Mutating a nanobody against a CoA binding domain protein

Target, a CoA binding domain protein from Bacillota: MFANDILKNNQTFAVIGVSPDPEKYSYRIFKRLLENGYQTYGISPRYENIDGIPIYPDLSSVPAKIEVAVFVVNPKIGATYVTQCQEAGVQYLWMQPGTYDDALIDTLSQSQIPYVLDCILQRCPEK

Starting nanobody, numbered sequentially along the chain: QVQLQESGGGLVQAGGSLRLSCAASGNFNYKAASGWYRQAPGKEREFVAAILSGDILIYADSVKGRFTISRDNAKNTVYLQMNSLKPEDTAVYYCASDGWRYWGQGTQVTVSS

Predicted structure:
Amino acid sequence: MFANDILKNNQTFAVIGVSPDPEKYSYRIFKRLLENGYQTYGISPRYENIDGIPIYPDLSSVPAKIEVAVFVVNPKIGATYVTQCQEAGVQYLWMQPGTYDDALIDTLSQSQIPYVLDCILQRCPEK
Amino acid sequence: QVQLQESGGGLVQAGGSLRLSCAASGNFNYKAASGWYRQAPGKEREFVAAILSGDILIYADSVKGRFTISRDNAKNTVYLQMNSLKPEDTAVYYCASDGWRYWGQGTQVTVSS
């Protein structure tokens, strides 16, 4: 399972841990996916919108079927979202650098959801 | 439909404590995220605290160590324990639930110096 194949074959992405701070990776990832034409939904309990775009506190509140969930939170917080991803029928998990430890990797392996450890910013060009 | 009702607000001196409650009625999904936002006059509504699935707690930096979110699933109620209150905590506090689909009417908290 290749990161590029995930980006080629899927349209609808959730970014878990979005921030309105332009210097944060989660903001840059969110904007990068939007700029590359993906239907991109931001997930955070901390914000109601970013740049006028609605933000959702969890996956169950998103008004679309999410195909790929991109994790941009620490492993402890990320672990709580794995169950939400299973319940929402997410097809792939995308783990950004710094978002996983050995315990979370074990959890991901048991979830039966395919996952990749990679960086959106390295795979999606700037526009 | 879910109806949320906040209670427990009021006037308190700095350094004091209040406990806010948010009672839910209707088809309440206590497994979905619940939380608290607040809005001071002339400011945008801001995040205070959330309780996620698995009882994972998230706090705004400005309230960490002073506020505690909890819930009682038997009573369909979410709480915000607010200790060491400061004048800058003065705001209308809103309960939100079911992934922020439902919001309460708000309860006023006023902290005098």
């Amino acid at each position: 399972m290749f990161a590029n194949d995930i980006l080629k074959n899927n349209q609808t992405f959730a970014v878990i841990g979005v921030s309105p701070d332009p210097e944060k990776y989660s903001y840059r990832i969110f904007k990068r996916l939007l700029e590359n034409g993906y239907q991109t939904y931001g997930i955070s309990p901390r914000y109601e919108n970013i740049d006028g775009i609605p933000i959702y506190p969890d996956l169950s509140s998103v008004p679309a079927k999410i195909e790929v969930a991109v994790f941009v939170v620490n492993p402890k917080i990320g672990a709580t979202y794995v169950t939400q991803c299973q319940e929402a029928g997410v097809q792939y998990l995308w783990m950004q650098p710094g978002t996983y430890d050995d315990a979370l990797i074990d959890t991901l392996s048991q979830s039966q959801i395919p996952y990749v450890l990679d960086c959106i910013l390295q795979r999606c060009p700037e526009k | 439909q879910v109806q949320l009702q906040e209670s427990g607000g009021g006037l308190v001196q700095a350094g004091g404590s209040l406990r806010l409650s948010c009672a839910a009625s209707g088809n309440f999904n206590y497994k979905a995220a619940s939380g608290w936002y607040r809005q001071a006059p002339g400011k945008e509504r801001e995040f205070v605290a959330a309780i996620l699935s698995g009882d994972i707690l998230i706090y705004a930096d400005s309230v960490k160590g002073r506020f505690t979110i909890s819930r009682d699933n038997a009573k369909n109620t979410v709480y915000l324990q607010m200790n060491s209150l400061k004048p800058e905590d003065t705001a209308v506090y809103y309960c939100a639930s079911d992934g922020w689909r439902y919001w309460g009417q708000g309860t006023q908290v006023t902290v005098s110096s």

All structures and binding outcomes here came from computed predictions, not from measurements.

Round 1. In the starting nanobody, the first parent, alanine 33 was changed to tryptophan, leucine 52 to isoleucine and isoleucine 58 to valine. The modelled interaction got weaker. In the parent, the Ala33 backbone hydrogen-bonded to target Asp58, Leu52 grazed target Thr80 and Tyr81, and Ile58 rested on target Ile77. The variant could not be placed reliably, so its contacts were unknown.

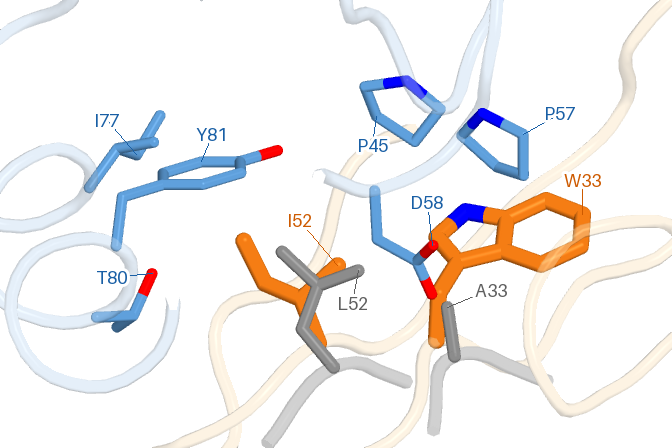
Alanine 33 to tryptophan and leucine 52 to isoleucine near target Pro57, Asp58 and Tyr81, with old side chains gray, new ones orange and target residues blue. Throughout, dashed lines are the polar contacts of just the one model drawn; a bond that most other predictions lack is treated as absent in the text.

Round 2. Mutating serine 53 to threonine and glycine 99 to proline weakened the modelled interaction. Ser53 had only brushed target Thr80, and Gly99, in CDR3, lay at the edge of target Pro57, Asp58 and Ser61. No dependable pose emerged. Position 99 may need glycine's small size or flexibility, although that mutation was not tested alone.

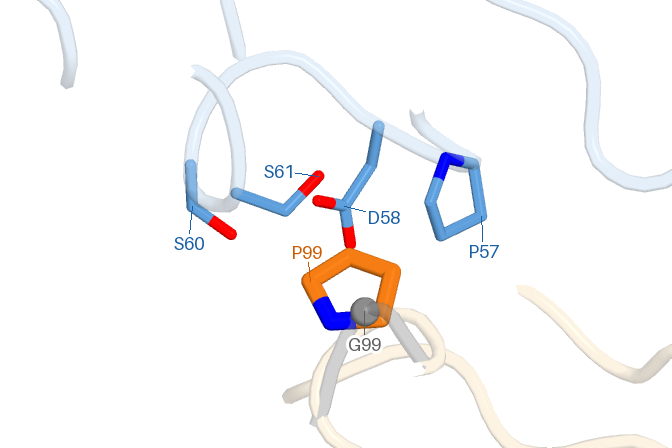
Glycine 99 to proline, overlaid on the parent's pose near target Pro57, Asp58 and Ser61.

Round 3. Tyrosine 59 to phenylalanine and glycine 99 to phenylalanine also gave a weaker modelled interaction, with an uncertain pose. Tyr59 had bonded to target Arg46 through its backbone, which phenylalanine could equally supply. Crowding by the new ring at position 99 was therefore the likelier cause.

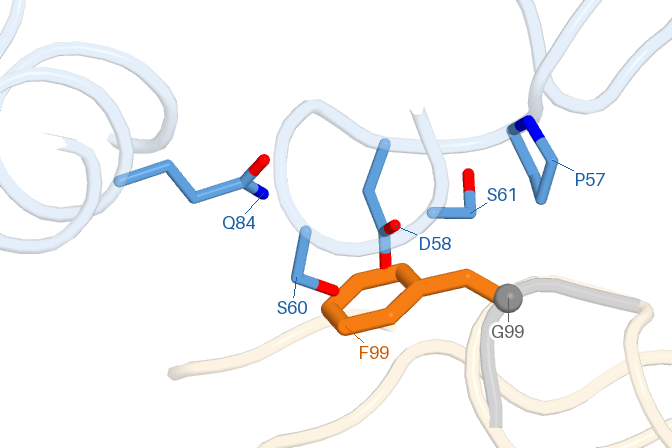
Glycine 99 to phenylalanine, overlaid on the parent's pose near target Pro57, Ser60 and Ser61.

Round 4. With alanine 32 to serine and leucine 52 to isoleucine, the modelled interaction got stronger, and this variant became the parent. Ser32 made no lasting contact, but Ile52 settled against target Pro45, Pro57 and Asp58. Neighbouring Ser53 gained packing on target Asp58 and Gln84, while Ala33 lost its backbone bond. Isoleucine branches closer to the backbone than leucine, which may have seated CDR2 better, though an indirect effect of Ser32 remained possible.

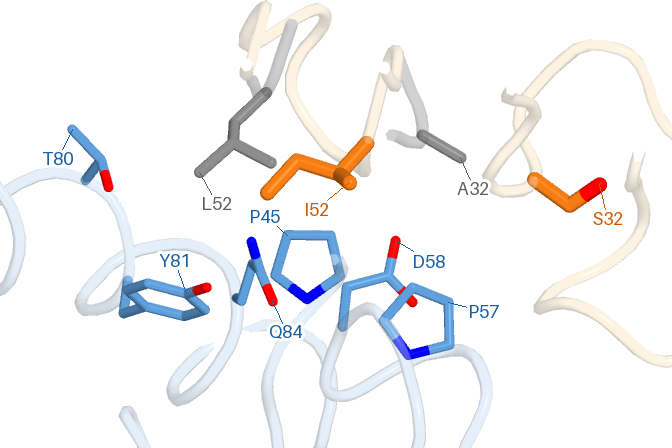
Leucine 52 to isoleucine and alanine 32 to serine, with target Pro45, Pro57 and Asp58.

Round 5. Serine 53 to lysine, together with tyrosine 59 to aspartate, made the modelled interaction weaker. Lys53 formed a salt bridge with target Glu87 but gave up serine's packing and backbone bond to target Asp58. Ile52 also left that aspartate, while Ala33 regained its bond to it. Asp59 kept the backbone bond to target Arg46. Exposed salt bridges compete with water, so this one may have added little.

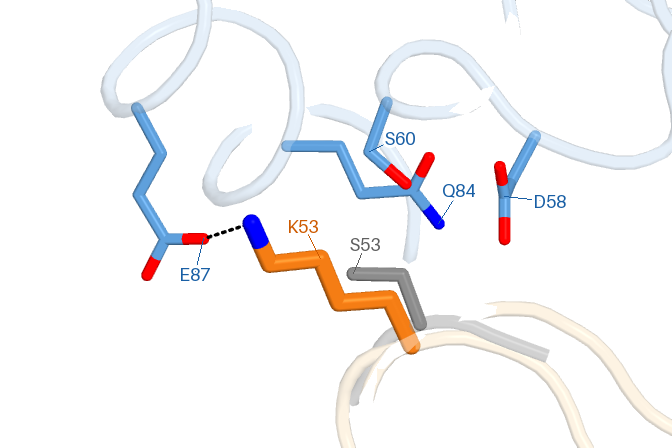
Serine 53 to lysine, with target Asp58, Gln84 and Glu87.

Round 6. The mutations were isoleucine 52 to leucine, glycine 99 to isoleucine and tryptophan 100 to leucine. The modelled interaction became much weaker, and no credible complex was found. Ile52 and Trp100 had both lain against target Pro45 and Pro57. Proline rings pack well on aromatic faces, which leucine lacks, but any of the mutations could have contributed.

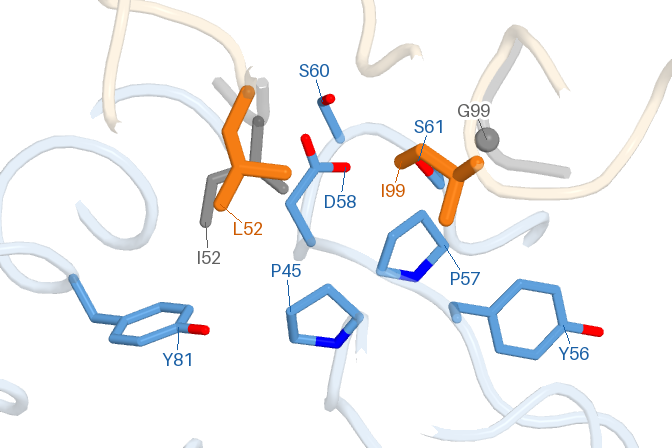
Isoleucine 52 to leucine and glycine 99 to isoleucine, overlaid on the parent's pose near target Pro45, Pro57 and Asp58.

Round 7. Serine 53 to proline and aspartate 98 to glycine strengthened the modelled interaction, and both were carried forward. Pro53 still packed against target Asp58 and Gln84, without serine's backbone bond. Ala33 recovered its own bond to target Asp58, and Ile52 lost contact with that residue. Position 98 had no stable contact before or after. A stiffer CDR2 or a freer CDR3 might explain the gain.

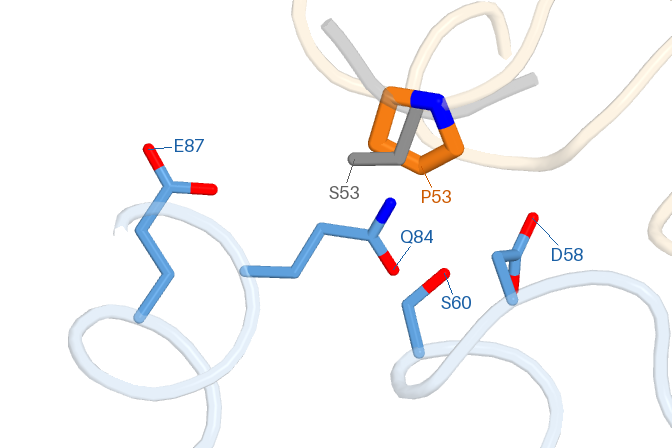
Serine 53 to proline, with target Asp58 and Gln84.

Round 8. After isoleucine 52 to tryptophan, isoleucine 56 to aspartate and tyrosine 59 to tryptophan, the modelled interaction was far weaker. Ile52 had packed against target Pro45 and Tyr81, and Ile56 against target Thr80. The variant had no trustworthy pose, but added bulk and charge plausibly disrupted this nonpolar packing.

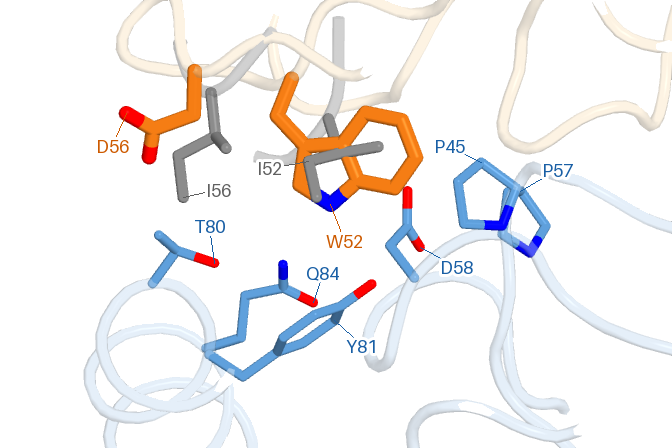
Isoleucine 52 to tryptophan and isoleucine 56 to aspartate, overlaid on the parent's pose near target Pro45, Thr80 and Tyr81.

Round 9. Proline 53 to serine and glycine 99 to asparagine greatly weakened the modelled interaction and left the pose unresolved. Serine had been accommodated at position 53 in earlier parents. Suspicion therefore fell more on Asn99, which added a side chain where glycine had just skimmed target Pro57 and Ser61.

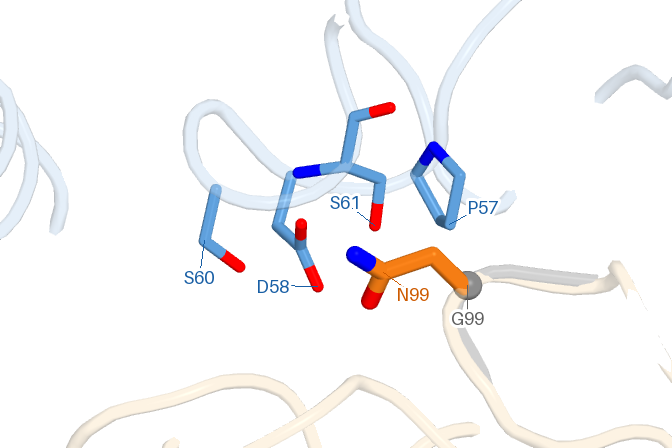
Glycine 99 to asparagine, overlaid on the parent's pose near target Pro57 and Ser61.

Round 10. Alanine 33 to isoleucine was paired with isoleucine 56 to glutamine, and the modelled interaction got much weaker. Ala33 had touched target Pro57 and bonded to target Asp58, while Ile56 covered target Thr80. Branching near the backbone at 33 or polarity at 56 may have fitted poorly, but there was no reliable structure to check.

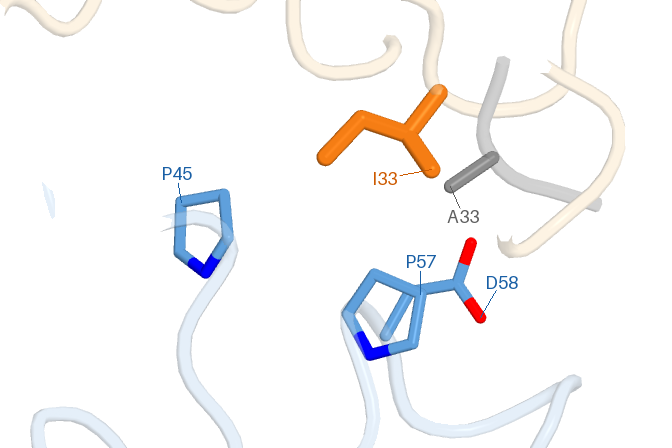
Alanine 33 to isoleucine, with target Pro45, Pro57 and Asp58.

Round 11. Serine 32 to tyrosine and proline 53 to serine produced a weaker modelled interaction. Tyr32 lay against target Ser60 and Ser61. At target Asp58, Ile52 regained its packing, and the Ser53 backbone bond replaced that of Ala33. The added contacts did not explain the decline, which showed that touching more of the target need not help.

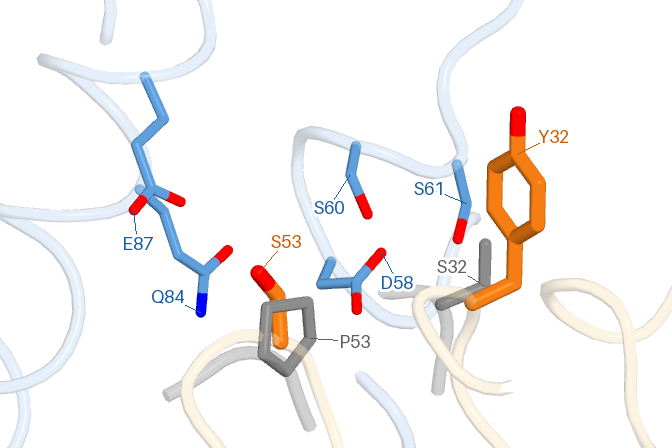
Proline 53 to serine and serine 32 to tyrosine, with target Asp58, Ser60, Ser61 and Gln84.

Round 12. Tyrosine 30 to serine and tyrosine 59 to aspartate produced a stronger modelled interaction and a new parent. Neither residue at position 30 held the target, and Asp59 kept the same backbone bond to target Arg46, so the contacts offered no explanation. A negative charge near that arginine might have helped, although Asp59 had also been part of the decline in round 5, alongside Lys53.

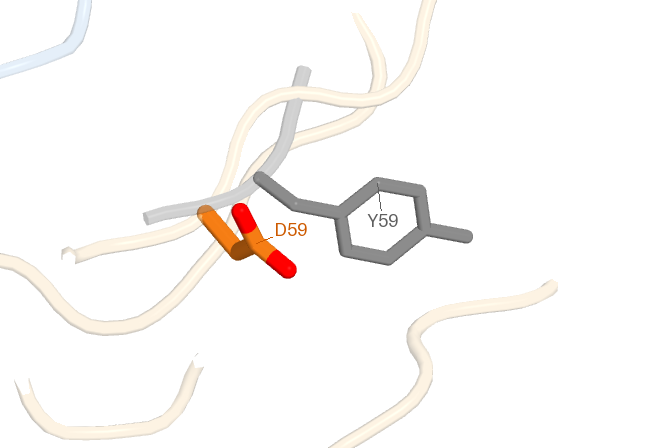
Tyrosine 59 to aspartate, with no target residue near enough to be drawn.

Round 13. With proline 53 to serine and isoleucine 58 to valine, the modelled interaction weakened sharply. Ser53 hydrogen-bonded to target Gln84 but lacked proline's packing on target Asp58. The nanobody's Ile58, by then resting on target Pro45 and Arg46, gave way to a valine that reached only the proline. Valine is one carbon smaller and may have been too short for this surface.

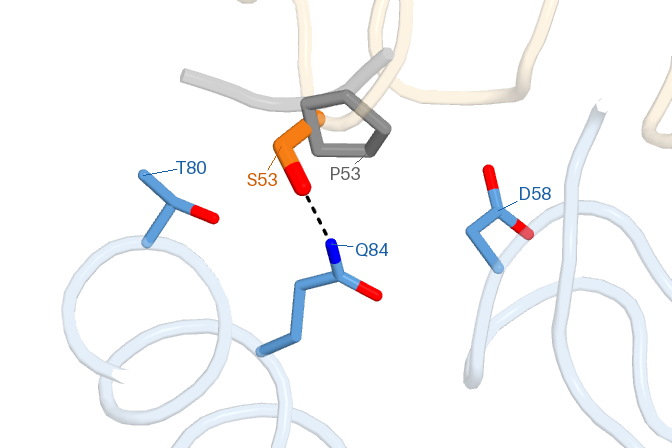
Proline 53 to serine, with target Asp58, Thr80 and Gln84.

Round 14. Lysine 31 to tyrosine and tryptophan 100 to phenylalanine left the modelled interaction far weaker, without a convincing pose. Lys31 had scarcely reached target Ser60, whereas Trp100 covered target Pro45 and Pro57. A smaller aromatic ring may have been insufficient there, though Tyr31 could not be cleared of blame.

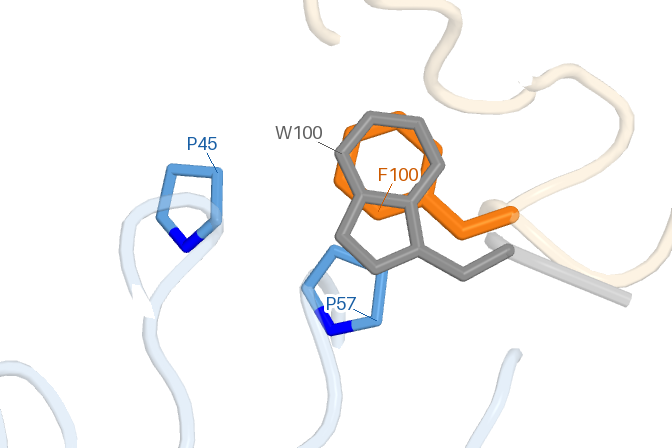
Tryptophan 100 to phenylalanine, overlaid on the parent's pose near target Pro45 and Pro57.

Round 15. The mutations were lysine 31 to glycine, alanine 33 to tryptophan and proline 53 to serine. The modelled interaction got stronger, and the variant became the parent. Trp33 kept the backbone bond to target Asp58 and packed among target Pro45, Pro57, Ile77 and Tyr81. It also hydrogen-bonded to that tyrosine and the Pro57 backbone. The Gly31 backbone bonded to target Gln84, while Ser53 merely grazed target Thr80. Ile52 moved from target Pro45 to Thr80, Ile56 reached target Lys76, and Tyr37 gained a bond to the backbone of target Arg46. The large indole probably suited this mostly nonpolar patch, but it was never tested alone. Its presence in round 1 suggested that any benefit depended on the surrounding residues.

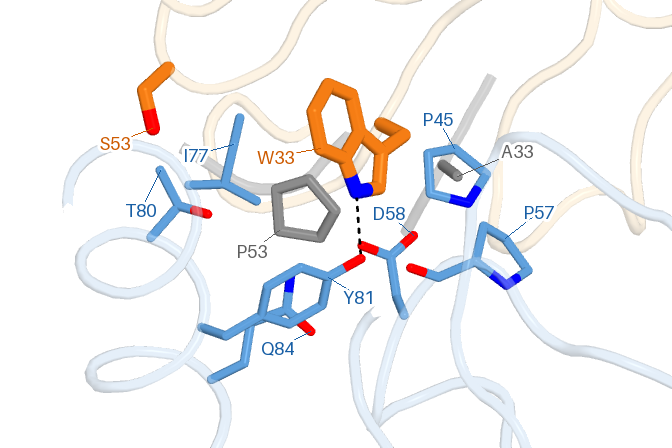
Alanine 33 to tryptophan and proline 53 to serine, with target Pro45, Pro57, Ile77 and Tyr81.

Round 16. Aspartate 59 to glutamate and tryptophan 100 to methionine made the modelled interaction much weaker. In the parent, Trp100 packed on target Pro45 and Pro57 and hydrogen-bonded to the backbone of the former. The variant's placement was uncertain. Since glutamate preserved the charge at 59, losing the flat, hydrogen-donating indole seemed the greater cost.

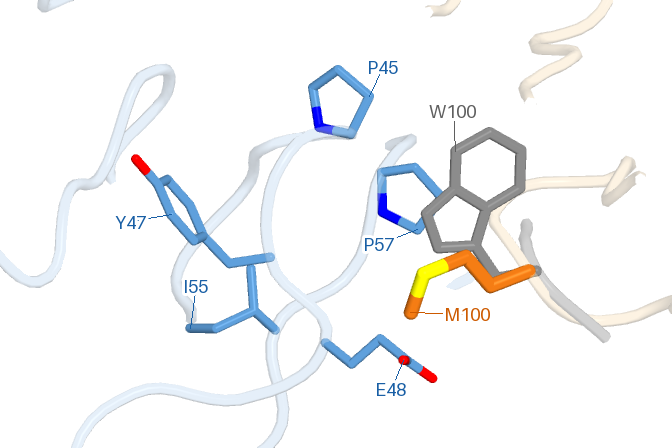
Tryptophan 100 to methionine, overlaid on the parent's pose near target Pro45, Tyr47 and Pro57.

Round 17. Returning isoleucine 52 to leucine and aspartate 59 to tyrosine greatly weakened the modelled interaction. Ile52 had rested on target Thr80, and the Asp59 backbone had bonded to target Arg46. No reliable pose showed what became of these contacts. The result agreed with rounds 4 and 12 but did not separate the two positions.

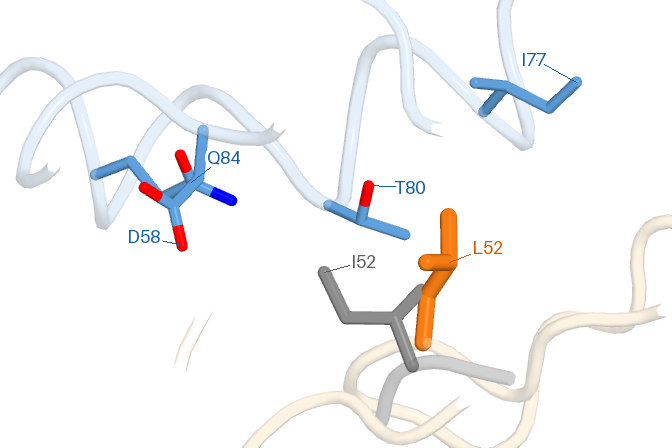
Isoleucine 52 to leucine, with target Ile77, Thr80 and Gln84.

Round 18. Aspartate 59 to tyrosine and glycine 99 to methionine gave a far weaker modelled interaction and no settled pose. Gly99 had lightly touched target Pro57, Asp58 and Ser61, where methionine may have found no room. Removing the negative charge near target Arg46 could also have mattered.

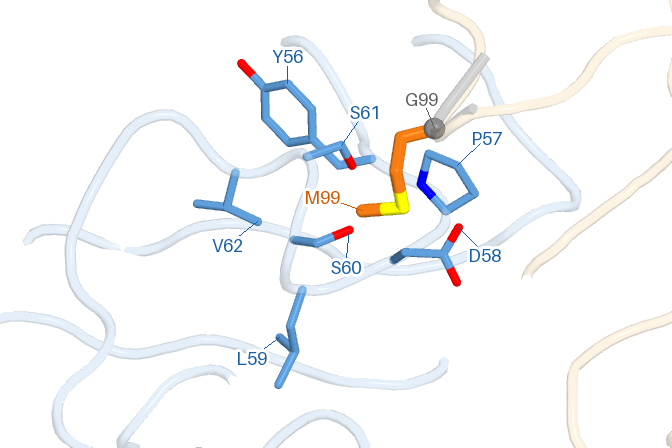
Glycine 99 to methionine, overlaid on the parent's pose near target Pro57, Asp58 and Ser61.

The best design came from round 15, and its modelled interaction was far stronger than that of the start, with a confidently predicted interface. It carried Ser30, Gly31, Ser32, Trp33, Ile52, Asp59 and Gly98, while position 53 had returned to serine.

Final nanobody: QVQLQESGGGLVQAGGSLRLSCAASGNFNSGSWSGWYRQAPGKEREFVAAIISGDILIDADSVKGRFTISRDNAKNTVYLQMNSLKPEDTAVYYCASGGWRYWGQGTQVTVSS

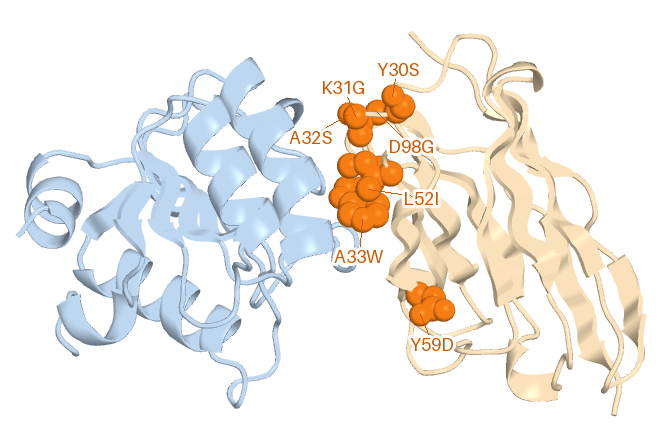
The whole final complex, with the target pale blue, the nanobody pale orange and side chains that differ from the start as orange spheres.

Against this target, the predictions favored tryptophans at nanobody positions 33 and 100, combining broad packing on target Pro45 and Pro57 with hydrogen bonds. They favored isoleucines at 52 and 56 against the target helix around Thr80, and at 58 against target Pro45 and Arg46. Gly31 and Asp59 contributed backbone bonds, and position 53 accepted serine or proline depending on context.

Framework residues, never mutated, completed the interface. Tyr37 bonded to the target backbone from Pro45 to Tyr47, Phe47 lay on target Pro45 and Arg46, and target Glu48 formed a salt bridge with nanobody Arg45 while packing against Tyr37 and Trp103.

The predictions disfavored designs that added a side chain at 99, replaced Trp100, made position 56 polar, shortened Ile58 or exchanged Ile52 for leucine or tryptophan. Because every round combined mutations, these preferences were inferred from recurring patterns.